The target was a type II toxin-antitoxin system PemK/MazF family toxin from Eubacteriales.

Target sequence: MQNELKVNQIKRGQIINVNFGECKGSVQSGVRPAVIIQNNTGNKFSPTTIVVPLTTKTKKKMPTHYKLQMDKYGFLLKDSVVLGEQIITISKNQIIDIVGEVDVIDEREIFRKVAKSIGITLPAV

Starting nanobody, numbered sequentially along its chain: QLQLVESGGGLVQAGGSMRLSCAASRNIARDAVGWHRQAPGKQRELVAKILGSETAYADSVKGRFTISRDNTKNTVYLQMNSLKVEDTAVYYCAAWIRLKPISYWGQGTQVTVSS

Predicted starting complex, target first:
Amino acid sequence: MQNELKVNQIKRGQIINVNFGECKGSVQSGVRPAVIIQNNTGNKFSPTTIVVPLTTKTKKKMPTHYKLQMDKYGFLLKDSVVLGEQIITISKNQIIDIVGEVDVIDEREIFRKVAKSIGITLPAV
Amino acid sequence: QLQLVESGGGLVQAGGSMRLSCAASRNIARDAVGWHRQAPGKQRELVAKILGSETAYADSVKGRFTISRDNTKNTVYLQMNSLKVEDTAVYYCAAWIRLKPISYWGQGTQVTVSS
């Protein structure tokens, strides 16, 4: 119901569906779910945001991956992995819709995986 | 803020059918809704989930159970066919609130499948 509100007021920790089709530098293509990791000042004022994608595909374990369980989150129809090493800047125009958000614990762990992918070690919660 | 009430459980013979209902106290058309079950001595497990027009099922019930909903009645259904003794459990309805990491759960309804 609040489609226009959601697009104009995206927040860190939200899960969005993104059209990655023509995004340069992206390893993802087509419509894929992703987690918003950009700070909320940027989310409010920038025409872009920063995301990491989710996948349901089986991947070799990497220290930058974080699992999300389908029985915890309604927006998931399969267990999924956040690919914290695939940090992608997107235009807000690529956002199709907002489908949910992760809780505070999962949000913090996702950030730890993202930080690790760029060589920064954050303390565990 | 959201109440879920399950109904339709009871005793049924193996091979039989049963339909569970979950009535919500408000509109849940945009929320994910699902069924979990807990058998004696076992952990609660997801049985089926519906989000929009998409569904997911536990492997153990695929082809036998169907989740559906009637948004005009704020009600979600679980049609259970070809029931097995192993399906005996307390069945819980759950709703995951759209856009928030919040879920609500019913009190459960007992399903007992006799051989």
């Amino acid at each position: 119901m609040q489609n226009e509100l959601k697009v104009n007021q995206i927040k860190r920790g939200q899960i969005i569906n993104v059209n990655f089709g023509e995004c340069k530098g992206s390893v993802q293509s087509g419509v894929r779910p992703a987690v918003i990791i950009q700070n909320n000042t940027g989310n409010k004022f920038s025409p872009t945001t920063i995301v990491v994608p989710l996948t349901t595909k089986t991947k070799k374990k990497m220290p930058t991956h974080y699992k999300l369980q389908m029985d915890k989150y309604g927006f998931l129809l399969k267990d999924s992995v956040v690919l914290g090493e695939q940090i992608i800047t997107i235009s807000k125009n690529q956002i199709i819709d907002i489908v949910g958000e992760v809780d505070v614990i999962d949000e913090r762990e996702i950030f730890r995986k993202v930080a690790k992918s760029i060589g920064i070690t954050l303390p565990a919660v | 803020q959201l109440q879920l009430v399950e109904s339709g459980g009871g005793l049924v013979q193996a091979g039989g059918s049963m339909r569970l209902s979950c009535a919500a106290s408000r509109n849940i058309a945009r929320d994910a809704v699902g069924w979990h079950r807990q058998a004696p001595g076992k952990q609660r497990e997801l049985v089926a989930k519906i989000l929009g027009s998409e569904t997911a099922y536990a492997d153990s019930v695929k082809g036998r159970f169907t989740i559906s909903r009637d948004n005009t009645k704020n009600t979600v259904y679980l049609q259970m066919n070809s029931l097995k003794v192993e399906d005996t459990a307390v069945y819980y309805c759950a709703a995951w609130i759209r856009l928030k990491p919040i879920s609500y759960w019913g009190q459960g309804t007992q399903v007992t499948v006799s051989s």

Every structure and binding outcome here came from a computer prediction, and none was measured in the lab.

## Candidate 1: R30N

Let's begin in the binder's CDR1, where R30N left the ranking about where it was. The arginine had only grazed M1 and N3 at the target's N-terminus, and the shorter asparagine made no consistent contact. That fleeting touch apparently counted for little, and the starting sequence remained the working design.

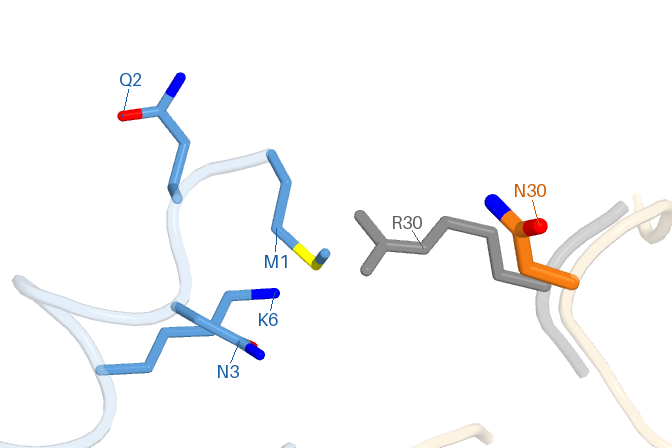
R30N near target M1, Q2, N3 and K6, with the old side chain in gray, the new one in orange and the target's residues in blue. Only one of the repeated predictions is pictured each time, with dashes for its possible hydrogen bonds; only those that persist from model to model count as bonds in the text.

## Candidate 2: R30M

At the same position, R30M gave neither a better nor a poorer predicted binder. Methionine is long and flexible like arginine, though uncharged, and it found no lasting partner on the target. Elsewhere, the binder's framework residue H36 came to rest against target D71, with no evident benefit. The working design kept R30.

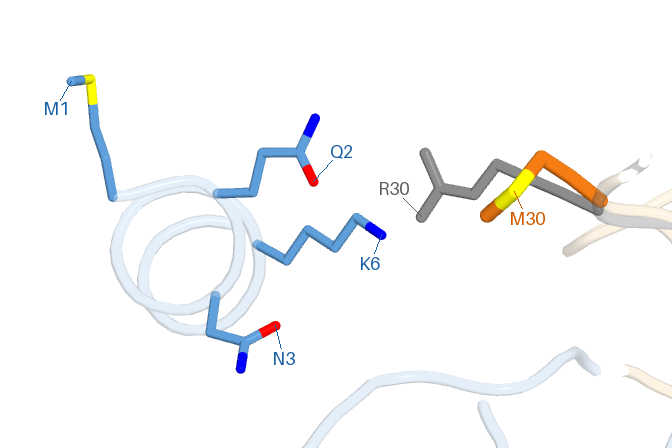
R30M, shown with target M1, Q2, N3 and K6.

## Candidate 3: E54L

Over in CDR2, the predicted effect of E54L was neutral. The glutamate had leaned against L77 in a target loop, and the leucine did the same. You might have expected two leucines to make a better hydrophobic pair, but perhaps the carbon stem of glutamate already supplied what this contact needed. E54 stayed.

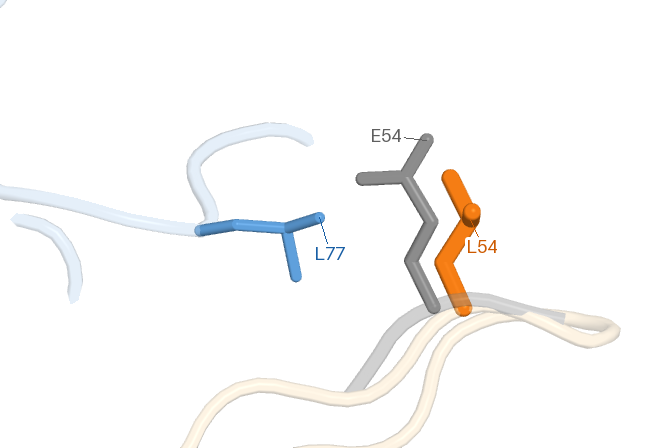
E54L beside target L77.

## Candidate 4: W96V

The CDR3 mutation W96V ranked far lower than the working design. The tryptophan had lain against Y73 and G74 in that same target loop, and with valine the binder could no longer be placed reliably on the target. A small branched side chain probably could not replace the broad ring, which suits the exposed backbone around a glycine. W96 was retained.

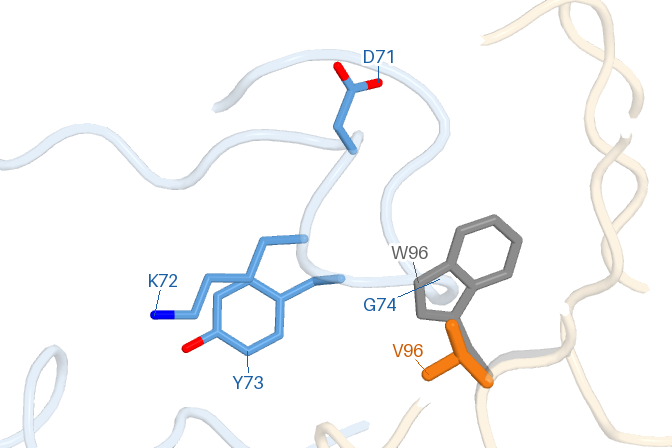
W96V with target D71, K72, Y73 and G74.

## Candidate 5: R98H

Two residues along CDR3, R98H produced a better predicted binder. The arginine had just brushed target N3 and I98, while the smaller, mostly neutral histidine held no regular contact with the target. So the contacts did not explain the gain, but H98 became part of the working design.

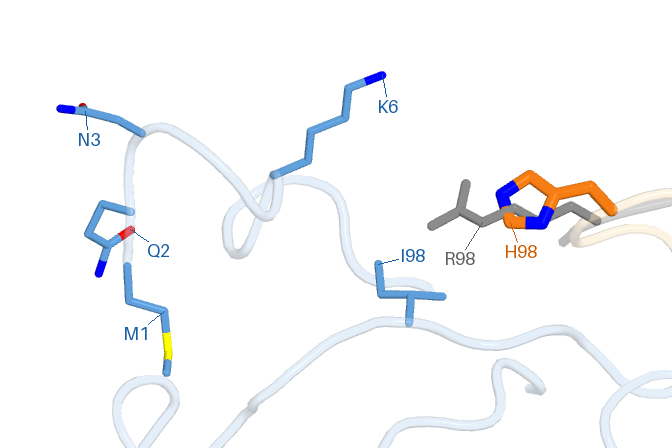
R98H, shown with target M1, Q2, N3, K6 and I98.

## Candidate 6: L99V

Next door, L99V underperformed in silico. The binder's leucine had rested on V99 in a target strand. The valine kept that contact, and its backbone even formed a hydrogen bond with the backbone of target E101. Valine is shorter and branches closer to the main chain, so a poorer fit may have outweighed the added bond. The leucine stayed.

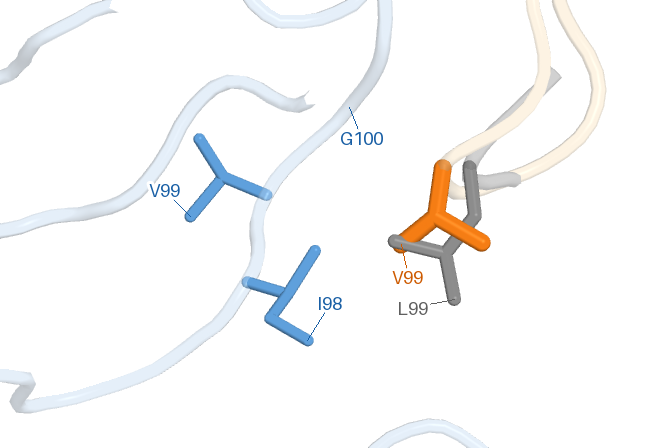
Binder mutation L99V beside target I98, V99 and G100.

## Candidate 7: E54I and K100N

This candidate paired E54I in CDR2 with K100N in CDR3, and the predicted effect was strongly negative. Beforehand, binder E54 had sat against target L77, and binder K100 had lightly touched target E101. Afterward, there was no trustworthy arrangement of the complex to inspect.

Leucine had been tolerated at position 54, so losing that charge alone seemed an unlikely cause. Isoleucine's shape, the loss of the lysine, or both could have been responsible. Neither mutation was carried forward.

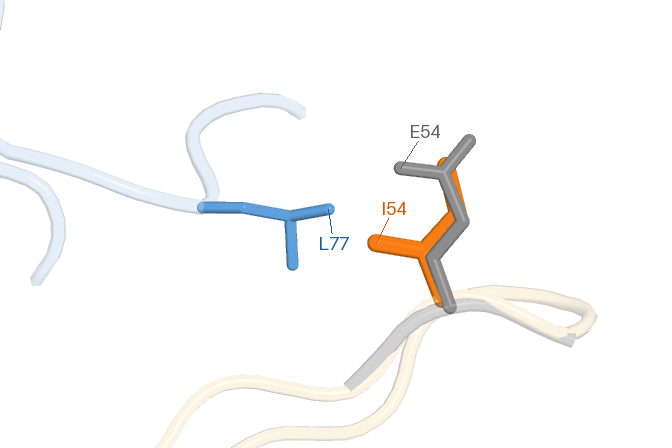
E54I near target L77, with the variant laid onto the working design's pose.

## Candidate 8: A29V

Back in CDR1, A29V performed on a par with the working design in silico. Neither alanine nor the bulkier valine engaged the target in any sustained way, so the extra hydrophobic surface presumably had nothing there to cover. The working design kept A29.

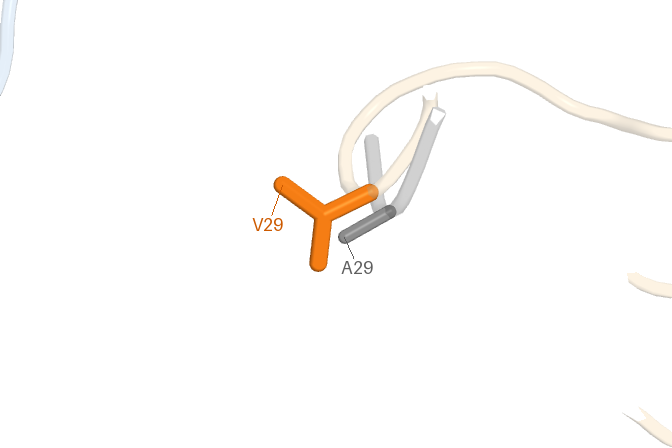
A29V, with no target residue near enough to be drawn.

## Candidate 9: I97P

With I97P in CDR3, the nanobody became a poorer predicted binder. Neither residue had a stable contact with the target, so the contacts offered no explanation. Proline does restrict the backbone and remove an amide hydrogen, and it may have disturbed the loop right beside the binder's W96. The mutation was dropped.

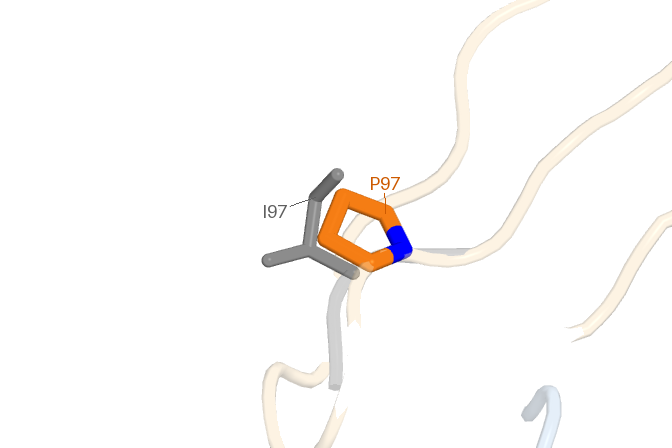
I97P, with no target residue within drawing range.

## Candidate 10: K49L

In CDR2, K49L underperformed by a wide margin in silico. The lysine had hydrogen-bonded to the backbone of target M70, Y73 and L76, and with leucine the prediction settled on no convincing complex.

Think of a lysine's charged tip as a hub around which a loop can gather its carbonyl oxygens. Leucine's side chain cannot donate hydrogen bonds, so the mutation probably removed an anchor. K49 stayed in place.

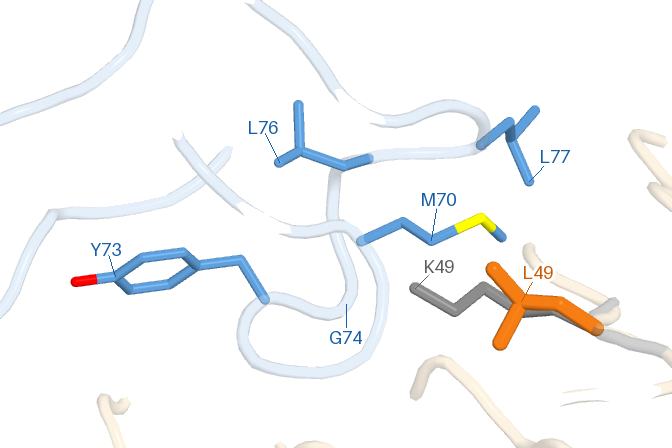
K49L overlaid on the working design's pose, with target M70, Y73, G74, L76 and L77.

## Candidate 11: L99I

The CDR3 mutation L99I ranked lower than the working design. Where leucine had contacted target V99, isoleucine lay against target I98 and made a backbone-to-backbone hydrogen bond with target E101. Meanwhile, binder W96 lost the hydrogen bond it had been making to the backbone of target D71.

Notice the parallel with valine. Both replacements branch at the beta carbon, both gained that bond to target E101, and both fell behind, which suggested that leucine's shape mattered beyond its hydrophobicity. L99 was kept.

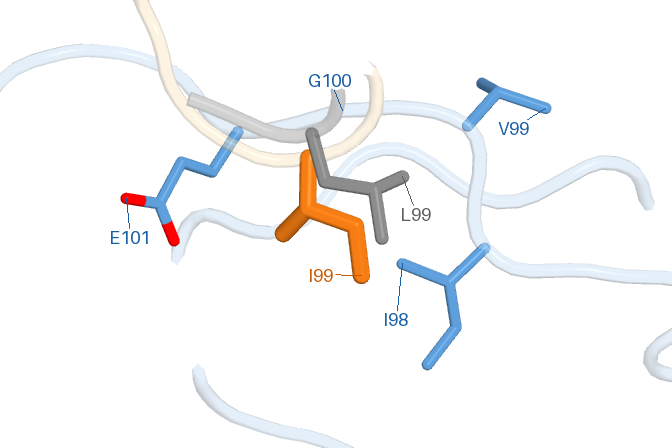
L99I alongside target I98, V99, G100 and E101.

## Candidate 12: P101H

Further along CDR3, P101H made no appreciable difference to the ranking. The proline had nestled against target Y73, E101, V102 and D103. Histidine kept all of these except V102 and added a hydrogen bond to target E101. The gain and the loss may simply have cancelled, and the working design was unchanged.

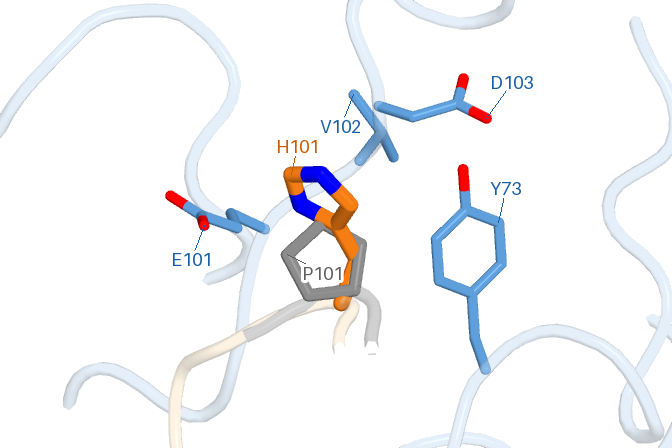
Binder mutation P101H among target Y73, E101, V102 and D103.

## Candidate 13: H98Y and P101Y

Two tyrosines entered CDR3 together, H98Y and P101Y, and the pair outperformed the working design in silico. Binder Y98, like the histidine before it, had no persistent target contact. Binder Y101 met target Y73, E101, V102 and D103, just as proline had. Nearby, binder W96 gained contact with target K72 and lost its hydrogen bond to the backbone of target D71.

A large aromatic ring at position 101 may have covered that patch more fully, but neither mutation was tried alone, so the credit belonged to the pair. Both went into the working design.

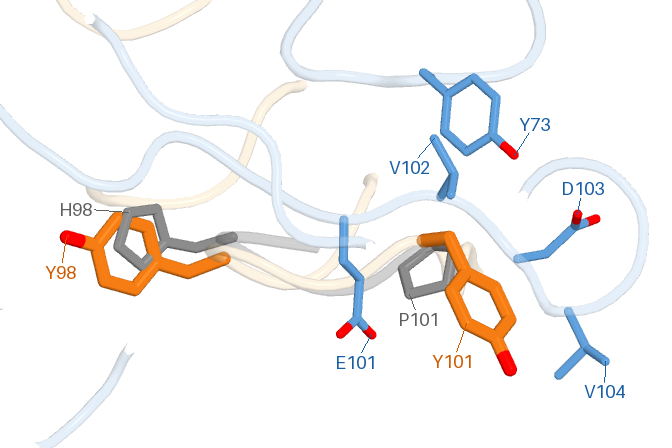
P101Y and H98Y, shown with target Y73, E101, V102, D103 and V104.

## Candidate 14: S103K

Near the end of CDR3, S103K had a positive predicted effect. The serine had made no dependable contact, whereas the lysine reached target D71, forming a salt bridge with its side chain and a hydrogen bond with its backbone.

Other binder residues adjusted too. H36 gained a hydrogen bond to target D71, and L51 settled against target L77. W96 recovered its bond to the backbone of target D71 while giving up its packing against target K72. A long, positive side chain plausibly suited this acidic spot and helped seat the surrounding loop. K103 joined the working design.

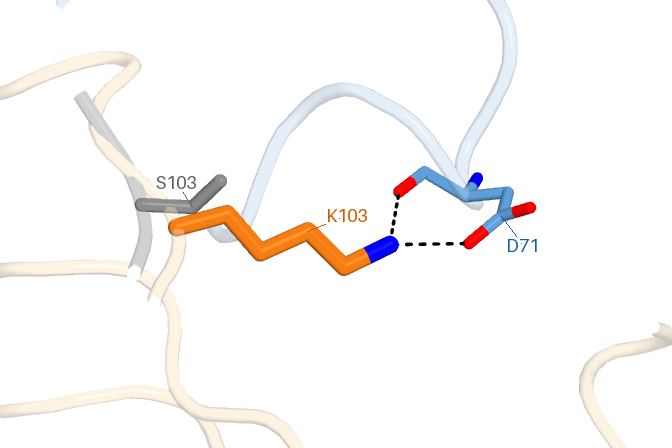
S103K beside target D71.

## Candidate 15: K49F

In CDR2 again, K49F made a far poorer predicted binder. The lysine had been hydrogen-bonding to the backbone of target M70, Y73 and L76 while pressing against M70 and G74. With phenylalanine, the binder's position on the target became uncertain.

An aromatic ring had now met the same fate as leucine, which strengthened the inference that this site needed a hydrogen-bond donor and that hydrophobic bulk was no substitute. The working design retained K49.

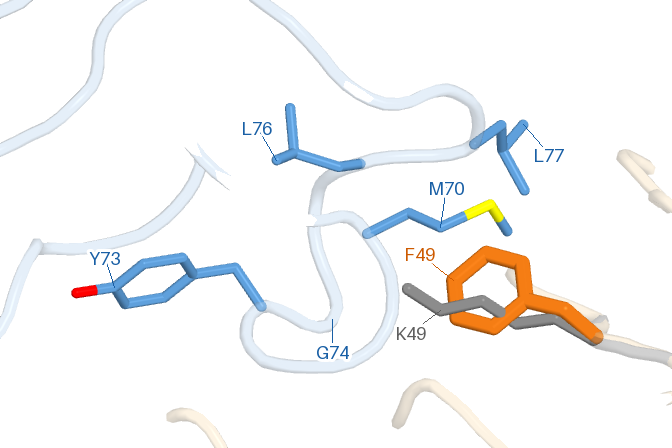
K49F superimposed on the working design's pose, with target M70, Y73, G74, L76 and L77.

## Candidate 16: K100R and Y101E

The CDR3 combination of K100R and Y101E ranked lower than the working design. Binder K100 had only skimmed target E101, and the arginine made no firm contact. At binder position 101, glutamate still touched target Y73 but lost the tyrosine's contacts with target E101, V102 and D103. It instead met target F75 and hydrogen-bonded to the backbone of target G74.

The target's acidic E101 and D103 may have repelled the new negative charge, although the two mutations' effects could not be separated. Neither was kept.

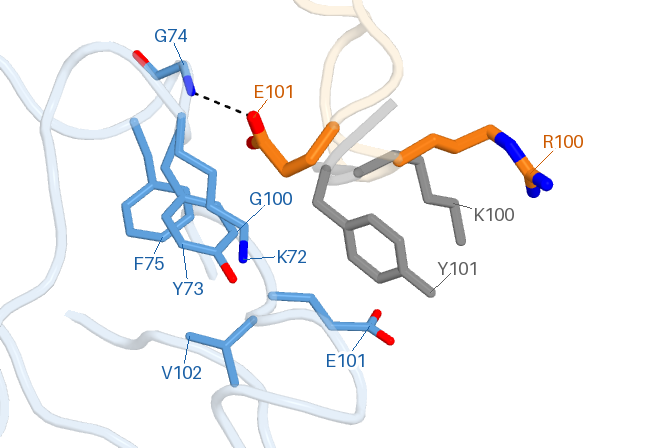
Y101E and K100R, shown with target K72, Y73, G74, F75, G100, E101 and V102.

## What the predictions favored

The best design overall was candidate 14, which differed from the start by R98Y, P101Y and S103K. It ranked far higher than the starting nanobody, though its interface was predicted with only moderate confidence.

Its sequence: QLQLVESGGGLVQAGGSMRLSCAASRNIARDAVGWHRQAPGKQRELVAKILGSETAYADSVKGRFTISRDNTKNTVYLQMNSLKVEDTAVYYCAAWIYLKYIKYWGQGTQVTVSS

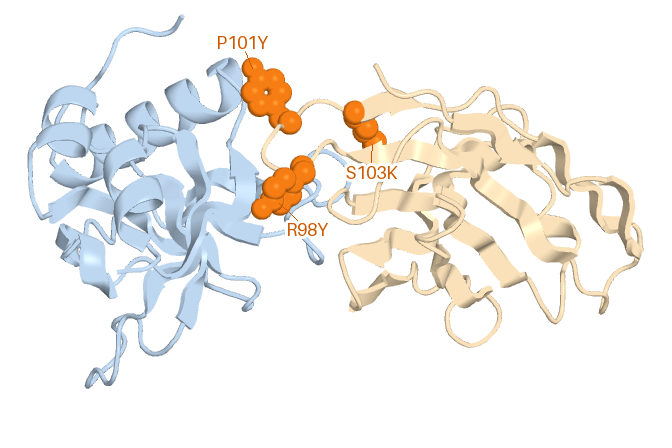
The whole final complex, with the target in pale blue, the binder in pale orange and the side chains that differ from the start as orange spheres.

So what did this target want from a binder? Above all, the predictions favored a hold on the target loop from M70 to L77. That meant a lysine at binder position 49 to bond with the loop's backbone, a tryptophan at 96 to lie across it, and a lysine at 103 to pair with target D71. Binder H36 added a hydrogen bond to that aspartate, while binder A32, L46, L51, E54 and A56 supplied the surrounding packing.

On the neighboring target stretch from V99 to D103, the predictions favored leucine at binder position 99 and a ring at 101, where tyrosine did best in the company of Y98. Single mutations at binder positions 29 and 30, and leucine at 54, made little difference.

The predictions argued most strongly against hydrophobic replacements for binder K49, a small side chain in place of W96, and the pairing of E54I with K100N. They also disfavored beta-branched residues at binder position 99, proline at 97 and, at least alongside K100R, a negative charge at 101 facing the target's acidic patch.